# A nanobody against the helix and strand of a sulfur carrier

An arginine projected from a helix in the middle of this binding site, with a valine-rich strand running alongside. It belonged to the target, the molybdopterin synthase sulfur carrier subunit from Actinomycetota, and the binder was a 120-residue nanobody.

Target sequence: MGRVPVQANGISVTVRYFAAARAAAGAESETVVVVRPGTTVGELVERLAVRGSRLAEVLSRCSYLCDGIAVRDETQSLRSGDTIDVLPPFSGG

Starting binder: DVQLVESGGGLVQPGGSLRLSCAASGFLDPRSLLGWFRQAPGKEREFIGSISYNGDMIFYAVSEKGRFTISRDNSKNTLYLQMNSLRPEDTAVYYCAAFQRLGGRALDYWGQGTLVTVSS

The predicted pose of the binder on its target:
């Protein structure tokens, strides 16, 4: 796990990118350390979208799994050790 | 407007270490991201990692297996990339970048890059 001396212990989640999302993200996966408890899947996605307009566009059409289970409500809180899969739709978007 | 200036690139031997710096100026929203990317000849640009301006999230690409560490001096608006155990395949132009959303639009800013050469 990458350490950042910026601050405080947080929860650690893994984001995995599939298909078009990999190219847009520039990585197959990344670790995200989130300082604030109660951060949601929706908030994580919003923050990933900051990283670039191509990634933001792809993410707006994606669905998400948390530990293999579809995220139907993006207000679902993140927990340390969660894996979030980023799944673009079929080409019709 | 946002300006980013990288420094610290150079020639280093395999197994060596190098610290890159990125001086940022201009307005950055607290939820903006500052990050490092690299591009080797003939390859696509690769994400290394980023940190939010207010420090509430840190992002690392998994591919580096902990050899690279991103850090920030909050008081000096400076982003760092500490690179250890360098290998020839780490040879690339390393870019500092900043990202923010203003008015619903994603905006990105890039430095000119600093060359890192790892050669025996």
């Amino acid at each position: 796990m990458g350490r950042v001396p910026v601050q405080a212990n947080g929860i650690s989640v893994t984001v995995r990118y599939f298909a078009a999302a990999r190219a847009a993200a520039g990585a197959e996966s990344e670790t995200v350390v989130v300082v604030r408890p109660g951060t949601t899947v929706g908030e994580l996605v919003e923050r990933l979208a900051v990283r670039g307009s191509r990634l933001a566009e792809v993410l707006s059409r994606c669905s998400y799994l948390c530990d293999g289970i579809a995220v139907r409500d993006e207000t679902q809180s993140l927990r340390s050790g969660d894996t979030i899969d980023v799944l673009p739709p079929f080409s019709g978007g | 407007d946002v300006q980013l200036v990288e420094s610290g690139g150079g020639l280093v031997q395999p197994g060596g270490s190098l610290r890159l710096s990125c001086a940022a100026s201009g307005f950055l929203d607290p939820r903006s991201l500052l990050g490092w990317f690299r591009q080797a000849p003939g390859k696509e640009r690769e994400f290394i990692g980023s940190i939010s301006y207010n420090g509430d999230m840190i992002f690392y690409a998994v591919s580096e297996k902990g050899r690279f560490t991103i850090s920030r001096d909050n008081s000096k608006n400076t982003l760092y990339l500490q690179m250890n155990s360098l290998r020839p395949e780490d040879t690339a132009v390393y870019y500092c970048a900043a990202f923010q959303r203003l008015g619903g639009r994603a905006l990105d800013y890039w430095g000119q890059g600093t060359l890192v050469t790892v050669s025996s």

Every structure and outcome here was a computed prediction, not a laboratory measurement. Numbering runs sequentially along each chain rather than by an antibody scheme. Each variant was compared with its parent, the best design up to that point.

That arginine, target R47, initially touched binder R31 and M57, while binder D56 formed salt bridges with both it and target R36. Binder D56, I58, Y60 and V62 made backbone hydrogen bonds with target V35, V33, T31 and S29, respectively. Binder L33 and F99 rested against target V50 and R51.

## CDR2 and the target's arginines

What D56Y produced was weaker predicted binding. The tyrosine kept the backbone hydrogen bond to target V35 and lay against R36, but the salt bridges to R36 and R47 were gone. Extra packing by binder M57 and F59 apparently could not replace a negative charge between arginines.

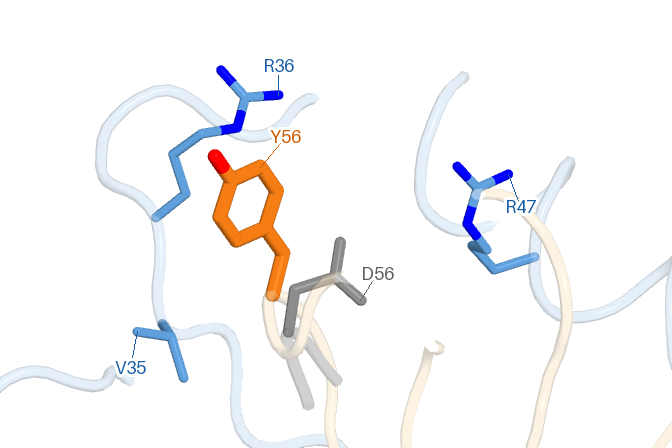
D56Y beside target V35, R36 and R47, with the old side chain gray, the new one orange and target residues blue. These views use one predicted model apiece and draw its polar contacts as dashes; the description keeps to bonds found in a majority of the models.

With L33I, I51V, S52N and R101Y in place, the binder was predicted to fall far below the parent. Binder L33 had touched target V50 and R51, and binder R101 had touched V50. The variant could not be placed reliably, so no new contacts were available to explain the loss.

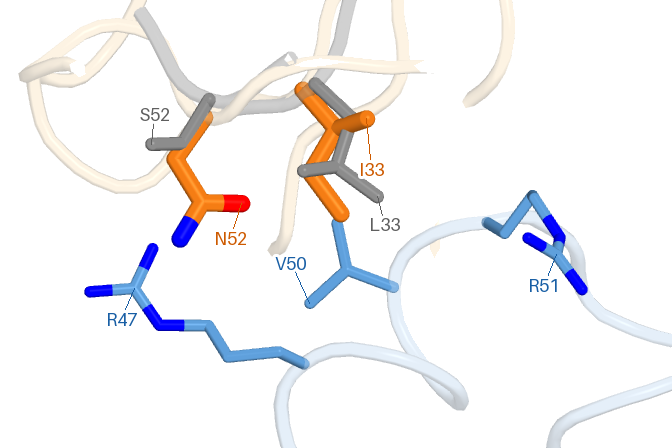
L33I and S52N near target R47, V50 and R51.

Against the parent, R31E, N54D, D56R and F99K together were modelled as weaker. Binder D54 gained a salt bridge to target R47, and K99 a hydrogen bond to the backbone of target R51. However, binder E31 now faced target E46, and binder R56 faced target R36 and R47. Turning salt bridges into like-charge pairs probably outweighed the gains.

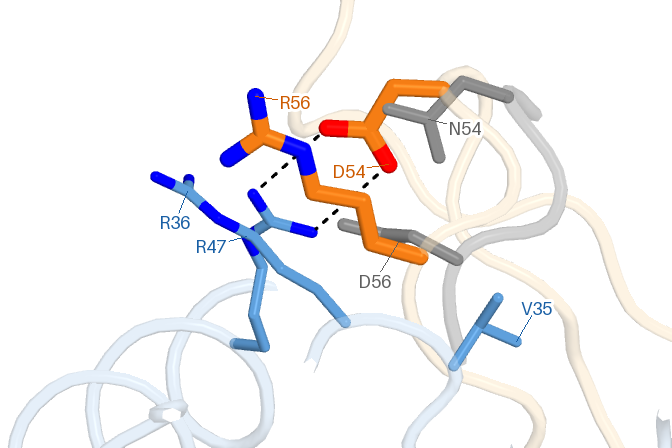
D56R and N54D near target V35, R36 and R47.

The variant with D56F and F59M registered a large predicted regression. Binder F56 kept the backbone bond but lost the salt bridges. Binder M59 still touched target V32 and L48 and added R47, though a flexible chain may have filled that hydrophobic surface less well than a ring.

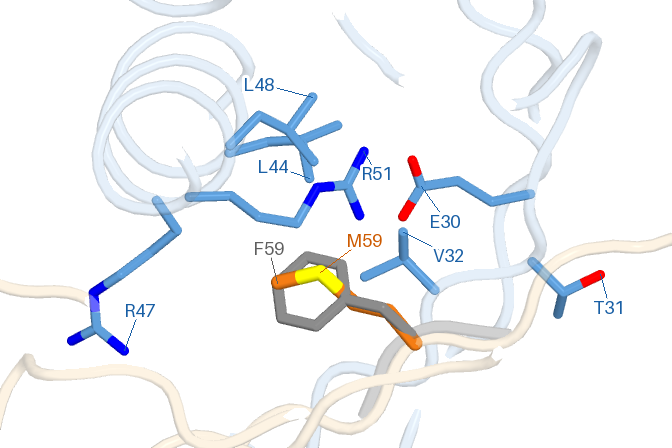
F59M among target E30, T31, V32, L44, R47, L48 and R51.

After D56F and F99Y, the binder showed a loss in predicted affinity. Binder Y99 covered target V50 and R51 as phenylalanine had, while position 56 again gave up its salt bridges. The milder decline suggested that F59M had added a cost in the previous variant, or that F99Y compensated here.

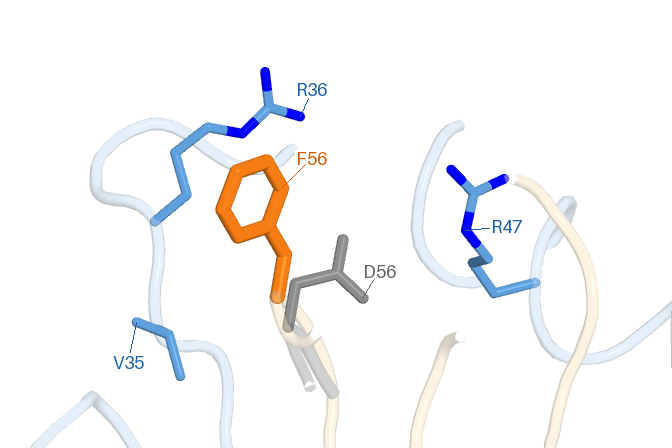
D56F beside target V35, R36 and R47.

## The end of the helix and the neighbouring strand

What F99K and A106L produced was tighter predicted binding, and this variant became the parent. Binder K99 traded contact with target V50 for a hydrogen bond to the R51 backbone. Binder L106 reached target V50, G52 and S53, where alanine had met only S53. Lysine suits the exposed carbonyls at a helix end, and leucine buries more surface than alanine, but the whole binder shifted and neither substitution could be credited alone.

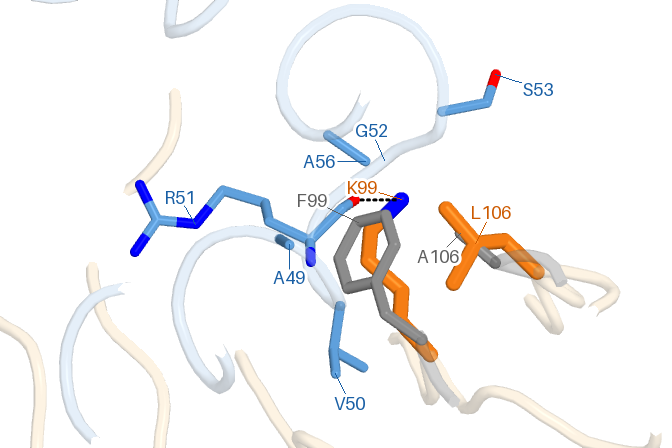
A106L and F99K near target A49, V50, R51, G52, S53 and A56.

With L33I, S52N, I58L and R101H in place, the binder was predicted to underperform the parent badly. Binder L33 and S52 had both touched target R47, and I58 had paired with the strand, but no dependable arrangement emerged for the variant. L33I and S52N also appeared in the earlier variant that could not be placed, casting suspicion on them without isolating either.

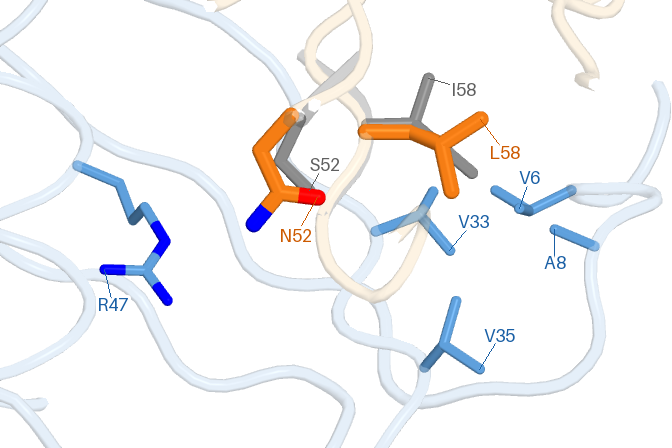
I58L and S52N near target V6, A8, V33, V35 and R47.

Against the parent, L33F was modelled as stronger, and it was carried forward. Leucine had touched target R47, V50 and R51, whereas phenylalanine settled on R51 alone, and binder M57 gained target V32. An aromatic ring can stack favorably against arginine, which may explain why a narrower contact served better.

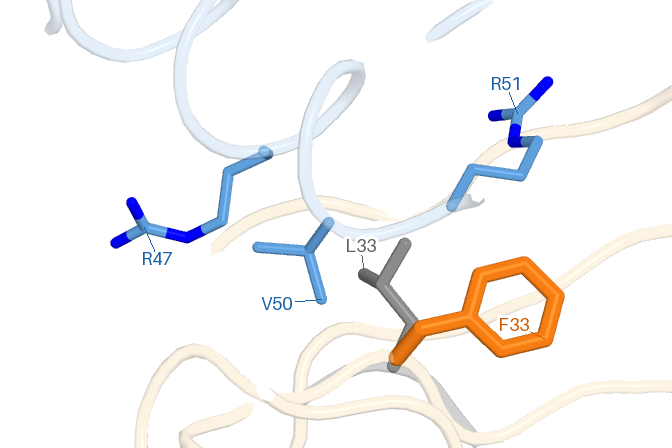
L33F beside target R47, V50 and R51.

The variant with S32Q and I58M registered a steep predicted decline. Binder Q32 found no steady partner, while M58 kept its backbone bond and added packing against target V6 and V33. Elsewhere, binder R31 slipped off target R47 and binder M57 off target V32. These mixed changes did not clearly account for so large a drop.

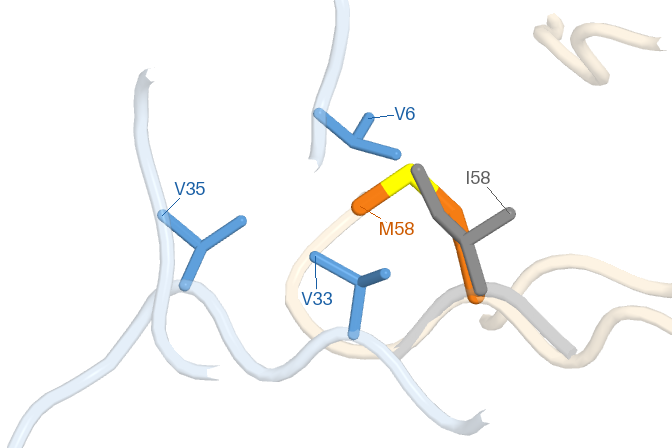
I58M beside target V6, V33 and V35.

After S52P and D56Y, the binder showed a large loss in predicted affinity. Binder Y56 exchanged the salt bridge with target R47 for packing against R36, and P52 lost serine's faint contact with R47. D56Y alone had cost less in an earlier parent, so proline may also have strained CDR2.

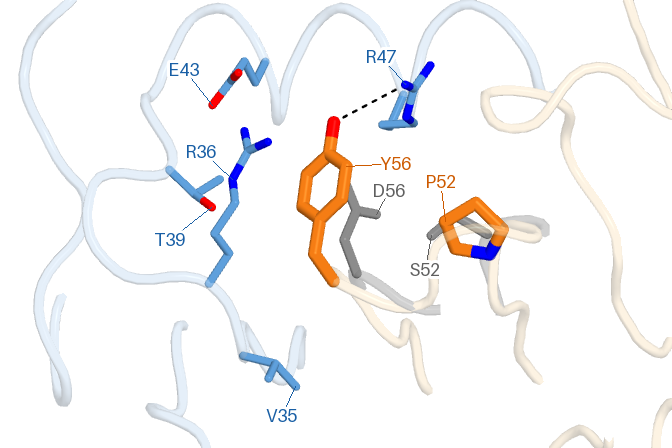
D56Y and S52P near target V35, R36, T39, E43 and R47.

## CDR3 around target S53

What L106Y produced was weaker predicted binding. Tyrosine kept leucine's contacts and extended to target A56, but binder M57 lost target V32 and E43, and binder F59 lost target L44. The larger ring seemed to gain at the edge of the site at the expense of its centre.

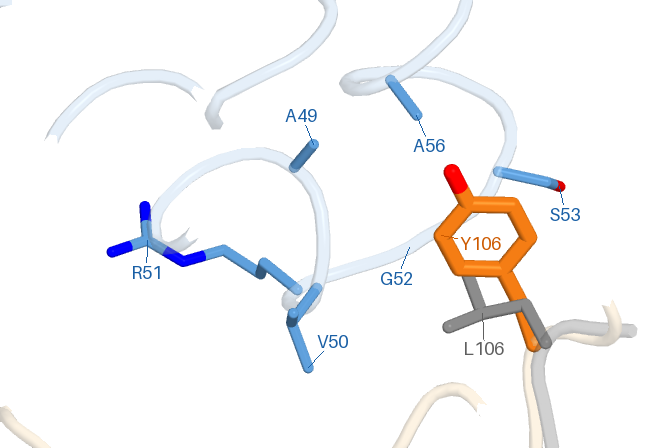
L106Y beside target A49, V50, R51, G52, S53 and A56.

With D29S, R31K, R101V and L106Y in place, the binder was predicted to outbind the parent, and replaced it. Binder K31 kept the salt bridge to target E46 and also packed against it. Binder S29 made no steady contact, and V101 only grazed target V50. Binder Y106 again reached target A56, this time without disturbing M57 or F59. Since L106Y alone had hurt, one or more of its companions presumably accommodated the ring or outweighed its cost.

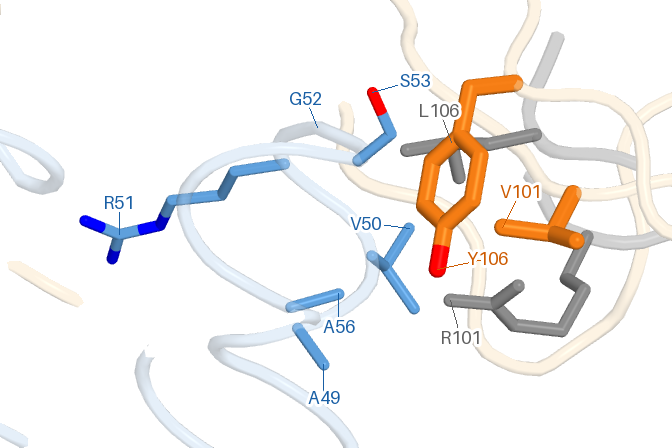
L106Y and R101V near target A49, V50, R51, G52, S53 and A56.

Against the parent, S52T, K99F, V101R and Y106I together were modelled as far weaker. Binder F99 regained target V50, but I106 lost target S53 and A56, while T52 and R101 remained marginal. Packing of binder K31 on target E46 and of binder F59 on target L44 also disappeared, so the damage may have spread beyond CDR3.

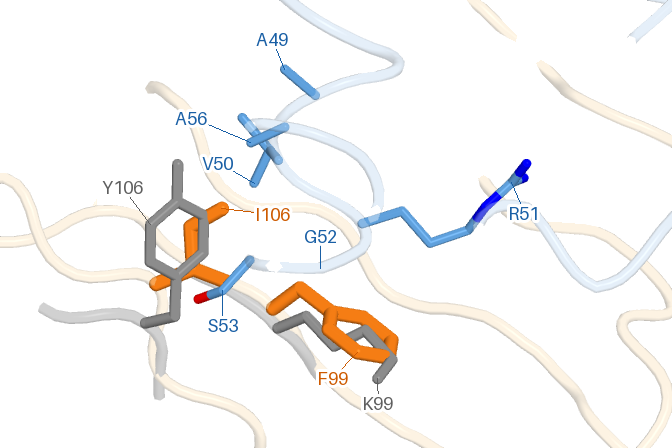
Y106I and K99F near target A49, V50, R51, G52, S53 and A56.

## CDR2 between strand and helix

The variant with D56M and M57Y registered a large predicted regression. In the parent, D56 had paired with target R47, and M57 had nestled among target V32, E43, L44 and R47. The variant's placement was too uncertain to interpret, leaving lost charge and crowding by tyrosine only as plausible causes.

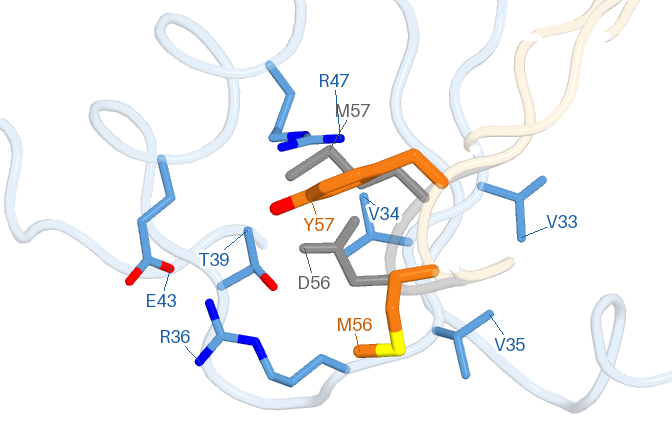
M57Y and D56M near target V33, V34, V35, R36, T39, E43 and R47.

After M57I and V101L, the binder showed a sharp loss in predicted affinity. Binder I57 touched target V32, V34 and R47 but no longer reached E43 or L44, and L101 had no steady contact. Because position 101 had already been peripheral, the likelier cause was replacing a long, flexible methionine with a shorter, branched side chain.

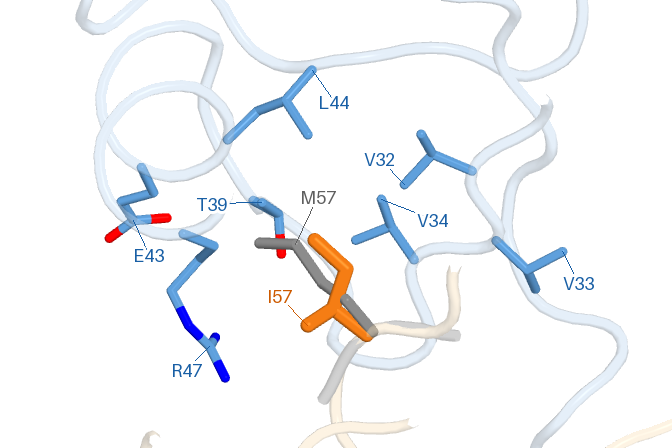
M57I among target V32, V33, V34, T39, E43, L44 and R47.

What I58L produced was weaker predicted binding. The backbone bond to target V33 survived, but binder M57 moved from target E43 toward V34, and binder K31 lost its packing against target E46. Even a change in branching seemed enough to alter how other residues met the helix.

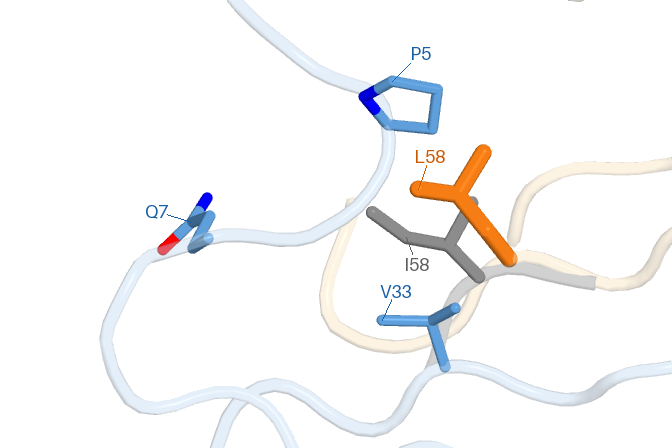
I58L beside target P5, Q7 and V33.

With M57E and I58R in place, the binder was predicted to fall far short of the parent. No trustworthy complex emerged. Binder M57 had occupied a partly hydrophobic cleft bordered by target E43, a plausibly poor home for glutamate, though arginine may equally have upset the strand pairing at position 58.

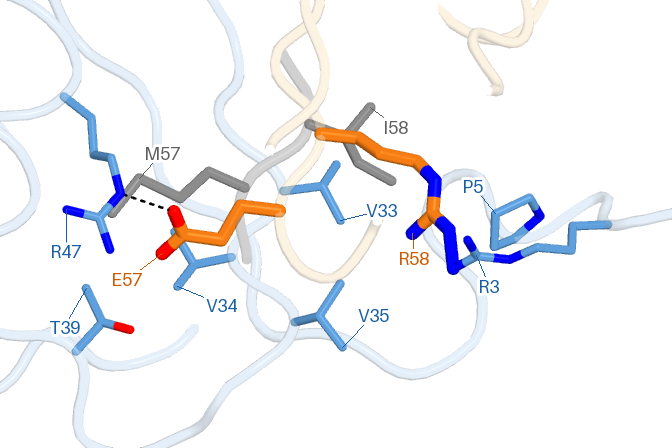
M57E and I58R near target R3, P5, V33, V34, V35, T39 and R47.

## CDR1 and CDR3 along the helix

Against the parent, K31Y, G55V, Q100W and Y106N together were modelled as much weaker. Binder Y31 lost the salt bridge to target E46, and N106 merely brushed target S53, where tyrosine had covered the helix end. Binder V55 stayed marginal and W100 found no steady partner. The binder probably suffered from loosening its hold at both parts of the helix.

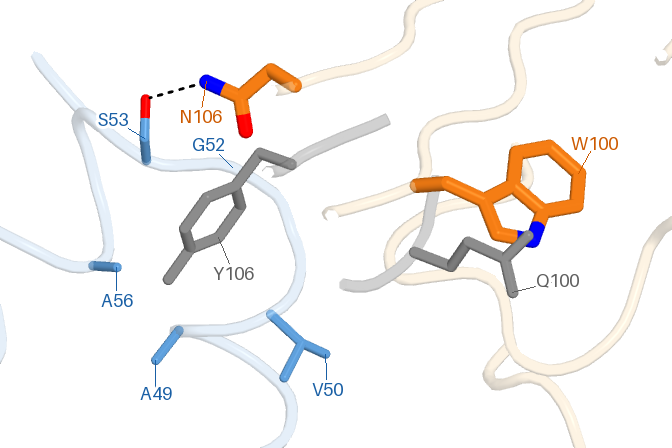
Y106N and Q100W near target A49, V50, G52, S53 and A56.

The variant with F33T registered a predicted regression. Threonine gave up the packing against target R51 and scarcely reached V50. Together with L33F, this supported the inference that a broad aromatic face suited that arginine.

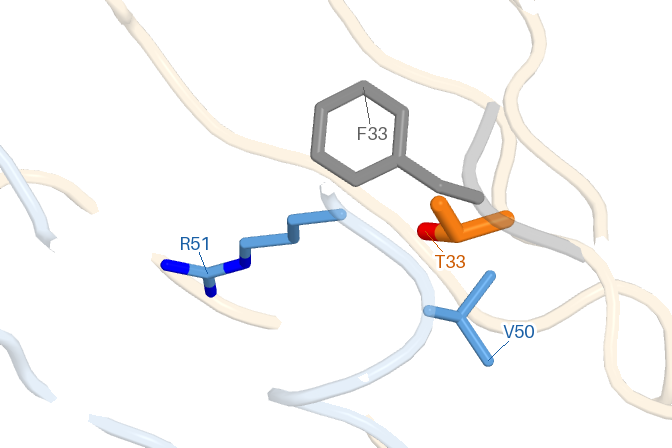
F33T beside target V50 and R51.

## The interface as a whole

The best design carried D29S, R31K, L33F, F99K, R101V and A106Y relative to the start. It was predicted to bind far better than the starting nanobody, with a confidently modelled interface.

Final binder: DVQLVESGGGLVQPGGSLRLSCAASGFLSPKSFLGWFRQAPGKEREFIGSISYNGDMIFYAVSEKGRFTISRDNSKNTLYLQMNSLRPEDTAVYYCAAKQVLGGRYLDYWGQGTLVTVSS

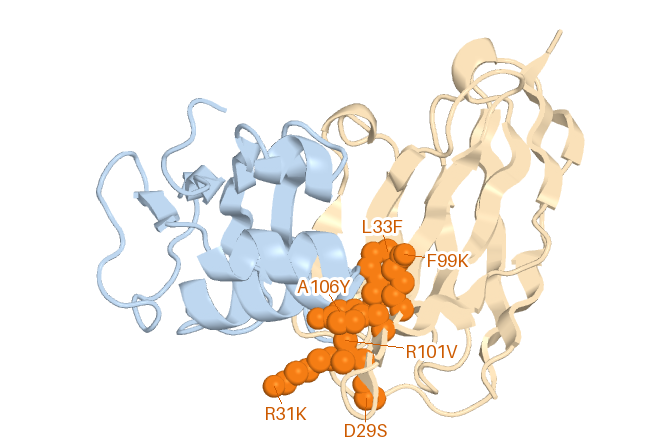
The final complex, with the target pale blue, the binder pale orange and side chains that differ from the start as orange spheres.

The predictions favored a binder that paired its backbone with target T31, V33 and V35 through positions 60, 58 and 56. Along that stretch they preferred aspartate at 56 for target R47, flexible methionine at 57 between strand and helix, isoleucine at 58, and probably phenylalanine at 59 against target V32, L44 and L48.

On the helix, they favored an aromatic ring at binder position 33 against target R51. With less certainty, since these substitutions came in groups, they also favored a positive charge at 31 for target E46, lysine at 99 beside target R51, and a large side chain at 106 over the helix end, where tyrosine's value depended on accompanying changes.

They argued against removing or reversing the charges at binder positions 31 and 56, placing threonine or possibly isoleucine at 33, and reshaping 57 or 58, even conservatively. Added contact at the rim was not favored when it came with looser packing by binder M57 and F59 at the centre.